# A helical minibinder against a CheW-like domain

A leucine on a strand of the target, a CheW-like domain-containing protein from Pseudomonadota, lies where both helices of the starting minibinder and their connecting loop meet its surface. All structures here are computed, and each effect on binding is a prediction from the modelled interface, not a measurement.

Target sequence: MSRQIIKPFELLLEYEKRSVSHALGSAEEETDLGDWSGIGFKVGDIHLISAVNNVNEVVILPELIRIPGIDPWVLGLVNIRSNLIPAIDLRLYLTGEPAKLTKHSRMLVINQPGGQAGLVVEEVFGQRHFKQSQWEDVEGENNSKIYSYCDKFFSHDEVVWNVFAMEQLVQDTQFQNASIK

Starting binder: SPKSIEELYDEKFKKSIKELLKLLRKFAEKYGVSPDSESYKNVERWLLRMIGRRVARELKELLQ

Here is the predicted structure of the unmutated complex.
């Protein structure tokens, strides 16, 4: 094991990891409760979870305007506190099936090269805390686009939480380069 | 004489982007978002990129 992870600033790192929900506690308790925190959400029947620091905020989908002649997974433009951002149908992007938008739908505001984007998802389950030692590797080959962003998962309460690599999504050329299909 | 690929690209691009830039301006005005704001510029650049790639793909499909 690399001892470089346990450096003179490890207390500060523990504090940053737990600043959202807890005061400083024992290292064992903090490690058990939150060496990794994520925002859980649903795309179709698949439960995903992304690191909390990848999501700036979660909002109810605002009024949007459609942009004609652009990829159908781009729902349109929205305004968030005087910031214009594109709103993306994440289910359509990942699976080819449009999201079913309801009163439970939410938009995850994330950073991307060249600004921000809103990922529209069908449901958000809130913040969850796991130890990275609880990660289970996905074994075998998987050609599904949604699972190509997932190489780890957690099992909790009979739910498989697939760790979604938001950083990989926003760097993907297809995501950055909308095209008509 | 037929138009070059570059001329076809330029014509389709200019037509497409003109409509979308009008839409962007109207939406920004509705919410009081200045064209000088960073978010407006980001969306504008994003639209230019998306339309340019769409037009290129459409021309490739026509020529294949």
């Amino acid at each position: 094991m690399s001892r470089q992870i346990i450096k003179p600033f490890e207390l500060l790192l523990e504090y940053e990891k737990r600043s959202v929900s807890h005061a400083l506690g024992s290292a064992e308790e903090e490690t058990d409760l939150g060496d990794w925190s994520g925002i859980g959400f649903k795309v179709g029947d698949i439960h995903l979870i992304s690191a909390v620091n990848n999501v700036n905020e979660v909002v109810i989908l605002p009024e949007l305007i459609r942009i004609p002649g652009i990829d159908p997974w781009v729902l349109g433009l929205v305004n968030i506190r005087s910031n214009l951002i594109p709103a993306i149908d994440l289910r359509l992007y990942l699976t080819g099936e449009p999201a079913k938008l309801t009163k439970h739908s939410r938009m995850l505001v994330i950073n991307q090269p060249g600004g921000q984007a809103g990922l529209v998802v069908e449901e958000v389950f809130g913040q969850r805390h796991f130890k990275q030692s609880q990660w289970e590797d996905v074994e075998g080959e998987n050609n599904s686009k949604i699972y190509s962003y997932c190489d780890k998962f957690f099992s909790h309460d009979e739910v498989v939480w697939n760790v979604f690599a938001m950083e990989q999504l926003v760097q993907d050329t297809q995501f950055q380069n909308a095209s008509i299909k | 004489s037929p138009k070059s690929i570059e001329e076809l690209y330029d014509e389709k691009f200019k037509k497409s982007i003109k409509e979308l830039l009008k839409l962007l301006r109207k939406f920004a005005e509705k919410y009081g978002v200045s064209p000088d704001s960073e978010s407006y510029k980001n969306v504008e650049r994003w639209l230019l990129r998306m339309i340019g790639r769409r037009v290129a793909r459409e021309l490739k499909e026509l020529l294949q």

Residues cited from 63 upward belong to the target, and lower numbers to the binder. Each variant is built on and compared with the baseline, the best design so far.

## The connecting loop and flanking helices

The mutation p.Val33Asn replaces a loop valine that rests against target Ser82 and Leu84. It is expected to hurt and is dropped. Asn33 keeps Leu84 and hydrogen-bonds to Asn79, but Ser39 stops packing against Leu84. A polar amide may cover that leucine less well than valine does.

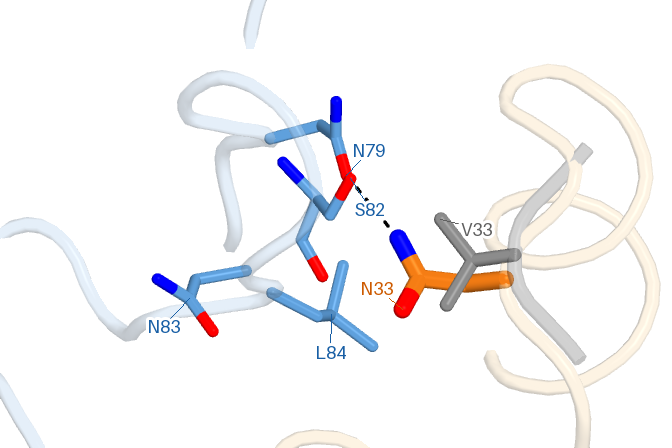
Binder p.Val33Asn near target Asn79, Ser82 and Leu84, with the old side chain gray, the new one orange and target residues blue. The close-ups each come from a single predicted structure, whose polar contacts are dashed; the discussion ignores those that don't recur across predictions.

Next come p.Leu23Ile, p.Tyr31Glu and p.Met50Gln. Leu23 touches target Ile65, Tyr31 bonds to Glu63 and touches Asn79, and Met50 meets Ile70, Asn177 and Ala178. Together they are expected to help greatly, and all three enter the baseline. Ile23 moves onto Ile67 and Pro68, Glu31 hydrogen-bonds to Asn79, and Gln50 lies against Ile70 and Trp73. Binder Trp46 also gains Trp73 and Ile88, suggesting a better-seated ring, though no single mutation can take the credit.

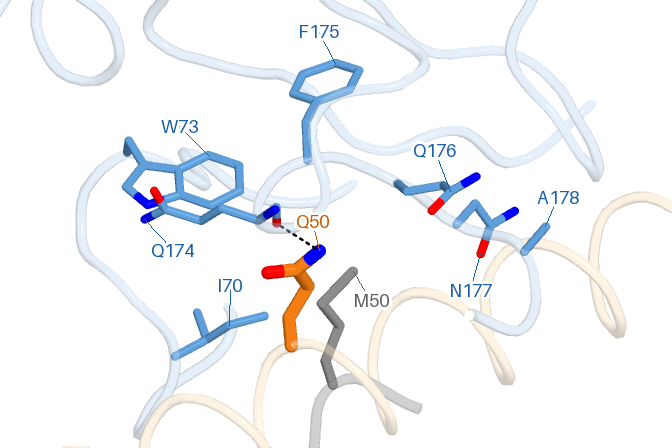
Binder p.Met50Gln among target Ile70, Trp73 and Asn177.

## The second helix across the target's strands and loops

With p.Arg53Thr, the binder gives up an arginine that hydrogen-bonds to the target's Thr173 backbone. Little change is expected, so the baseline stands. Thr53 touches Asn177 and Ile180 while Arg49 bonds to Gln176, which may offset the loss.

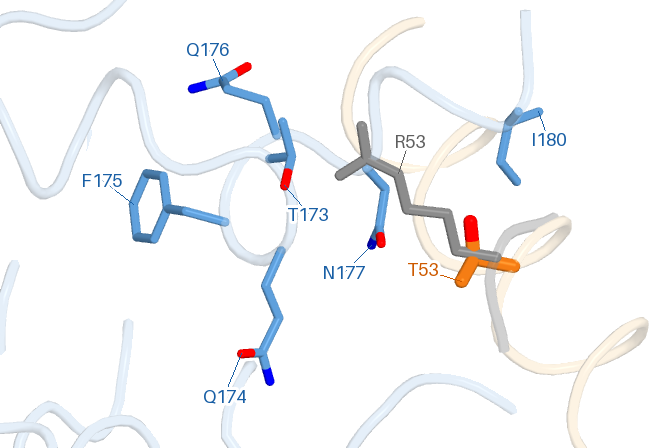
Binder p.Arg53Thr beside target Thr173, Asn177 and Ile180.

Another variant combines p.Val43Ala, p.Trp46Phe and p.Ile51Val. Val43 sits on target Leu84 and Ile85, and Ile51 on Ile70. Trp46 contacts Trp73, Val74, Pro86 and Ile88 and bonds to the Phe175 backbone. The set is expected to hurt and is not kept. Ala43 and Val51 only graze the target, while Phe46 meets Val74, Pro86 and Asn177 but has no ring NH to donate a hydrogen bond. The smaller side chains probably underfill this hydrophobic surface.

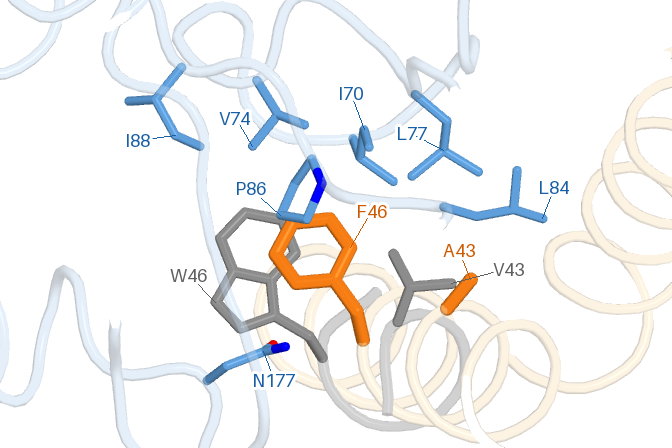
Binder p.Trp46Phe and p.Val43Ala facing target Val74, Leu84, Pro86 and Ile88.

In p.Arg54Phe, the outgoing arginine lies along target Ile70 and Asp71 and bonds to the Ile70 backbone. The swap is expected to be neutral, and arginine stays. Phe54 covers Gly69, Ile70 and Asp71, so ring packing may make up for the hydrogen bond.

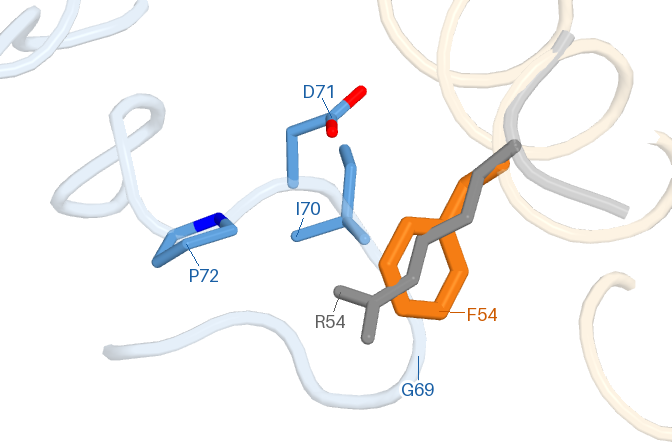
Binder p.Arg54Phe along target Gly69, Ile70 and Asp71.

The mutation p.Val43Trp enlarges the residue over target Leu84 and Ile85. This is expected to hurt badly and is discarded. Trp43 reaches Ile67, Leu77 and Pro86, but the binder shifts, separating Trp46 from Trp73 and Ile23 from Ile67. The indole seems too bulky for the original seating.

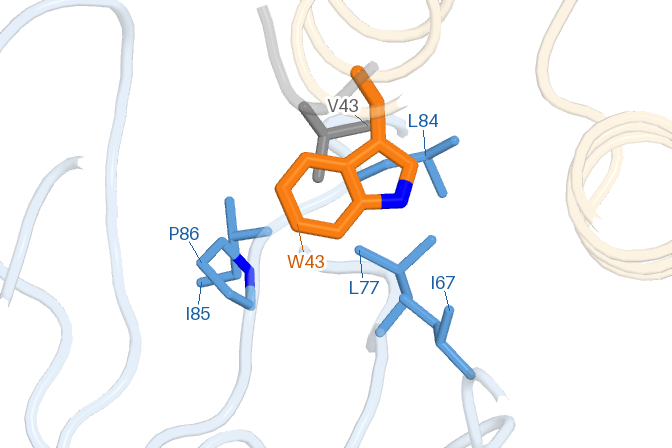
Binder p.Val43Trp among target Ile67, Leu77, Leu84 and Pro86.

Ile51 touches target Ile70, and p.Ile51Tyr makes it aromatic. Expected neither to help nor to hurt, the mutation is left out. Tyr51 rests on Gly69 instead and Leu47 picks up Ile67, suggesting an even trade along this target loop.

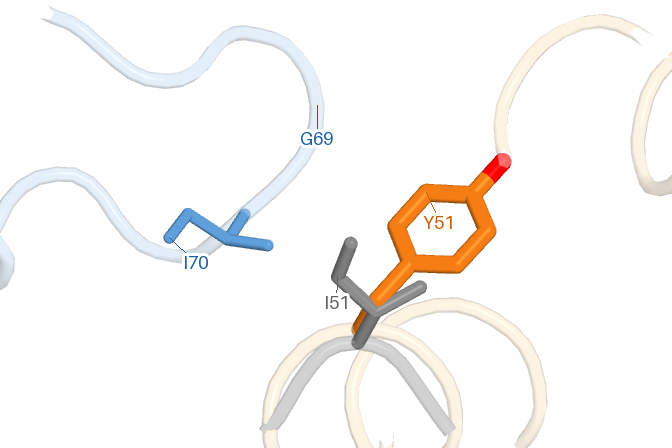
Binder p.Ile51Tyr next to target Gly69 and Ile70.

The mutation p.Arg49Thr shortens an arginine that only brushes target Gln176, Asn177 and Ser179. It is expected to help and joins the baseline. Thr49 hydrogen-bonds to Asn177 and fits against it and Ala178, while Arg45 gains Asn177 and Val43 gains Leu77. A short, hydroxyl-bearing side chain probably suits this nearby loop better than a long, flexible one.

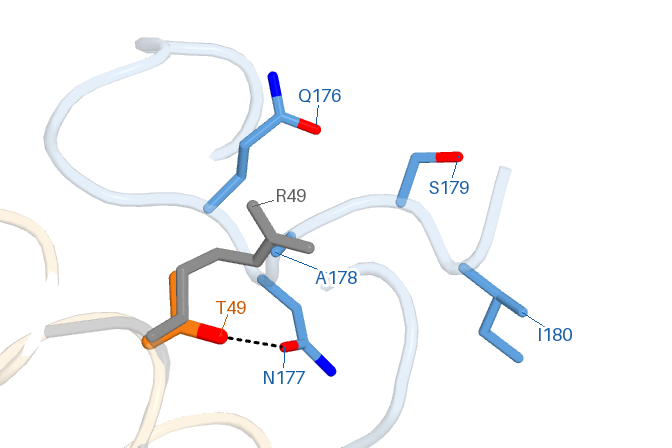
Binder p.Arg49Thr beside target Gln176, Asn177 and Ala178.

## The polar flank of the second helix

A variant joins p.Arg45Lys, p.Gln50Ala and p.Arg53Glu. Arg45 touches target Asn177. Gln50 contacts Ile70 and Trp73 and, in this baseline, bonds to the backbone of Gln174 and Phe175, as Arg53 does at Thr173 and Gln176. The combination is expected to hurt and is set aside. The binder shifts, Lys45 has no stable partner, Ala50 meets Ser179 and Ile180, and Glu53 skims Ser179. Losing the backbone bonds is a plausible cause, since neither alanine nor glutamate offers a side-chain donor.

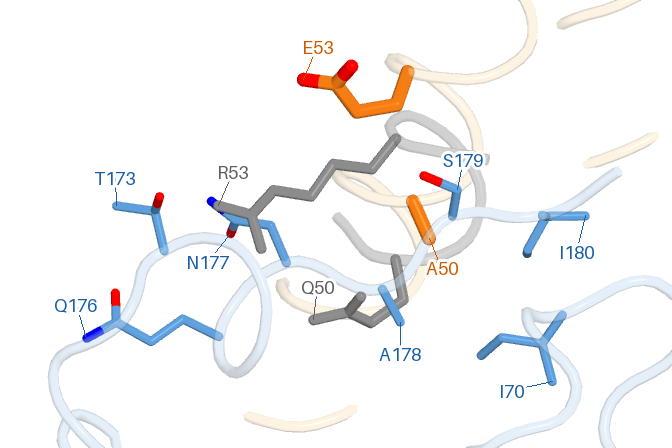
Binder p.Gln50Ala and p.Arg53Glu near target Ile70, Thr173, Gln176 and Ser179.

On its own, p.Arg45Gln removes the charge from the residue lying against target Asn177. No real difference is expected, and the baseline holds. Gln45 keeps that contact, so the charge appears dispensable.

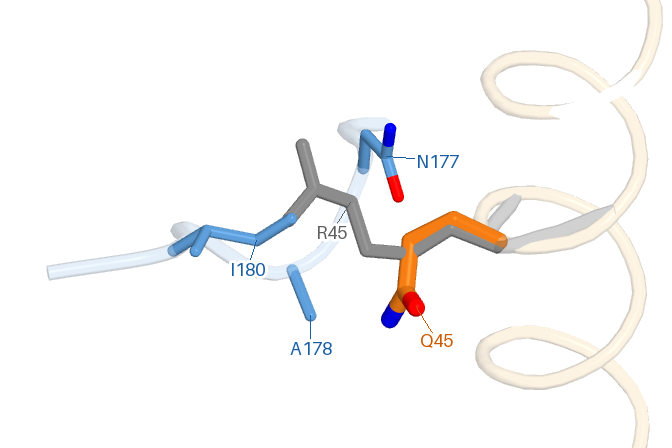
Binder p.Arg45Gln with target Asn177, Ala178 and Ile180.

The mutations p.Glu19Trp, p.Asn42Thr and p.Arg45Leu alter residues touching target Pro68, Gly114 and Asn177, respectively. They are expected to hurt severely, and none is kept. Trp19 stays on Pro68, but Thr42 hardly reaches Gly114 and Leu45 disengages. The binder moves, and Ile23 loses Ile67 and Pro68. Added bulk at 19 or the loss of longer polar side chains at 42 and 45 could be responsible.

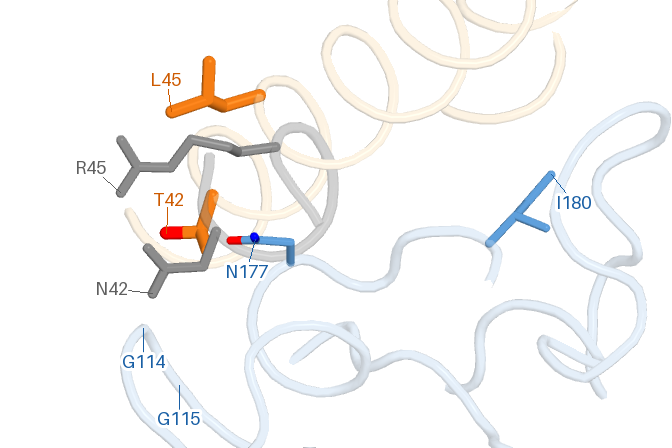
Binder p.Asn42Thr and p.Arg45Leu near target Gly114 and Asn177.

## The interface ends and the strands between them

Among p.Ser4Thr, p.Glu31Asn and p.Arg54Gln, the first lies outside the interface. Glu31 hydrogen-bonds to target Asn79, and Arg54 holds Ile70 and Asp71. This variant is expected to hurt, leaving the baseline unchanged. Thr4 stays clear and Asn31 preserves its bond, but Gln54 only grazes Gly69 and Asp71, and Thr49 loses its bond to Asn177. A looser hold on both target loops may explain the result.

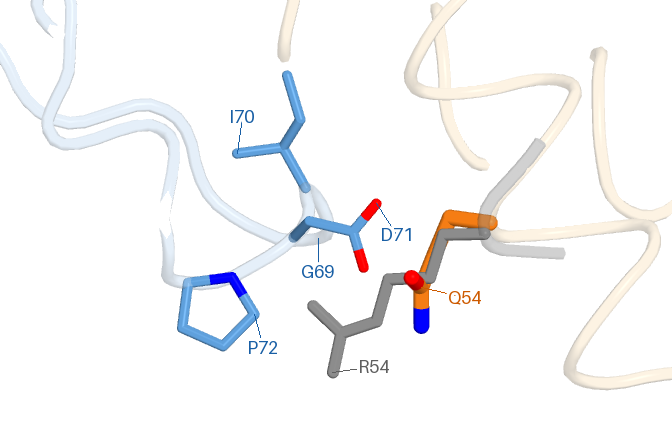
Binder p.Arg54Gln opposite target Gly69, Ile70 and Asp71.

The same p.Arg54Gln, at the Ile70 and Asp71 contact, now accompanies p.Ile5Val and p.Glu38Gln, whose original residues have no lasting target partner. These too are expected to hurt and are dropped. Val5 and Gln38 remain unengaged, while Gln54 keeps both neighbours and bonds to the Asp71 backbone, so local contacts explain little. Thr49 again loses its Asn177 bond and Val43 its Leu77 contact, hinting at an indirect cost.

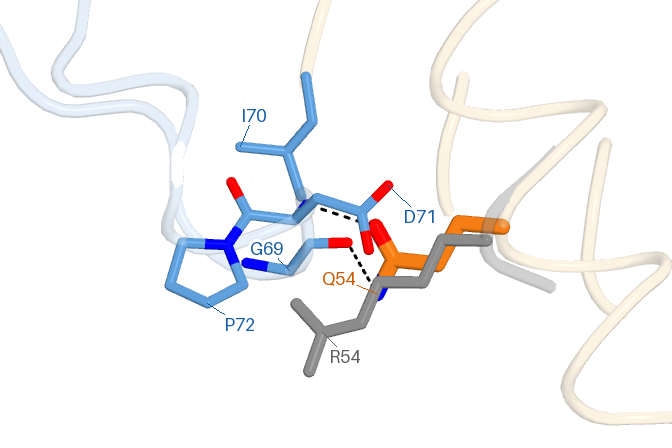
Binder p.Arg54Gln beside target residues Gly69 through Pro72.

In the variant with p.Glu31Trp, p.Val43Glu and p.Arg45Ala, the outgoing Glu31 bonds to target Asn79, Val43 sits among Leu77, Leu84 and Ile85, and Arg45 touches Asn177. The trio is expected to hurt greatly and is rejected. The binder cannot be placed reliably, so its new contacts are unknown. Burying a charge at 43 is a likely problem, though the other mutations may contribute.

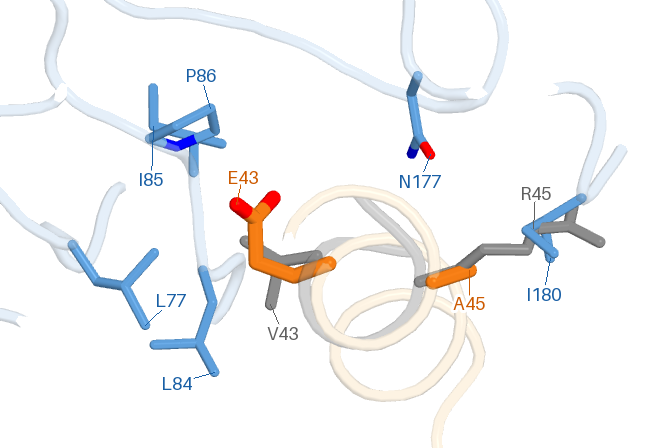
Binder p.Val43Glu and p.Arg45Ala with target Leu77, Leu84, Ile85 and Asn177.

The mutations p.Glu31Asn, p.Gln50Tyr and p.Arg54Lys change residues that bond, respectively, to target Asn79, the backbone of Gln174 and Phe175, and the backbone of Ile70. Expected to hurt substantially, they are not adopted. Asn31 retains Asn79, but Tyr50 turns to bond with Asp71, Lys54 merely brushes Gly69, and the binder shifts. Tyrosine may be unable to bridge the two target loops as glutamine does, although its effect is not isolated.

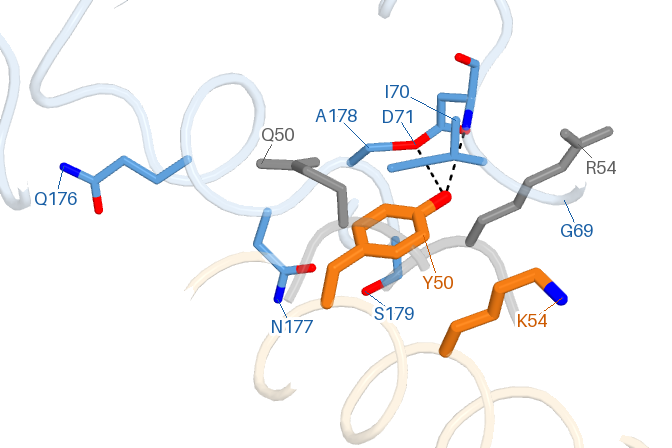
Binder p.Gln50Tyr and p.Arg54Lys near target Gly69, Ile70 and Asp71.

## The whole interface

The best design carries p.Leu23Ile, p.Tyr31Glu, p.Arg49Thr and p.Met50Gln. Its interface is confidently modelled and is predicted to be far better than that of the start.

Final binder: SPKSIEELYDEKFKKSIKELLKILRKFAEKEGVSPDSESYKNVERWLLTQIGRRVARELKELLQ

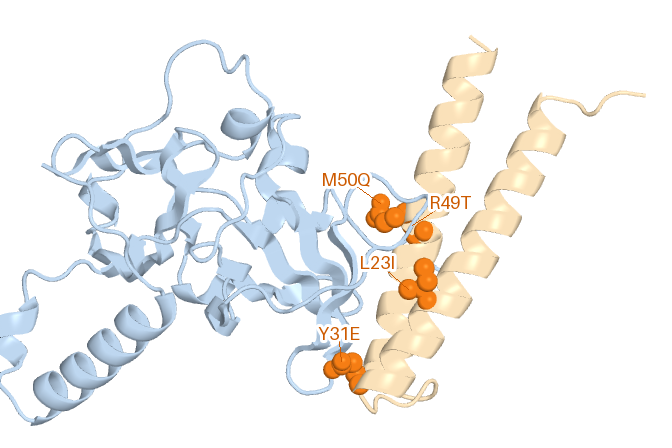
The final complex, with the target pale blue, the binder pale orange and side chains that differ from the start as orange spheres.

The predictions favor a closely fitted hydrophobic centre. Val43 suits target Leu77, Leu84 and Ile85, and Trp46 spans Trp73, Val74, Pro86 and Ile88. On the first helix, Ile23 covers Ile67 and Pro68, while Phe27, never varied, lies across Ile65 and the strands.

Around that centre they favor hydrogen-bonding side chains, most clearly a short threonine at 49 for Asn177. Glu31 at Asn79 and Gln50 between the target loops are supported only in combination. Position 54 accepts arginine or phenylalanine against Ile70 and Asp71, and positions 45, 51 and 53 each tolerate a substitution.

The predictions argue against tryptophan at 43 and asparagine at 33. With less certainty, since the mutations come in groups, they also disfavor a charge at 43, smaller residues at 43 and 46, alanine or tyrosine at 50, and glutamine or lysine at 54.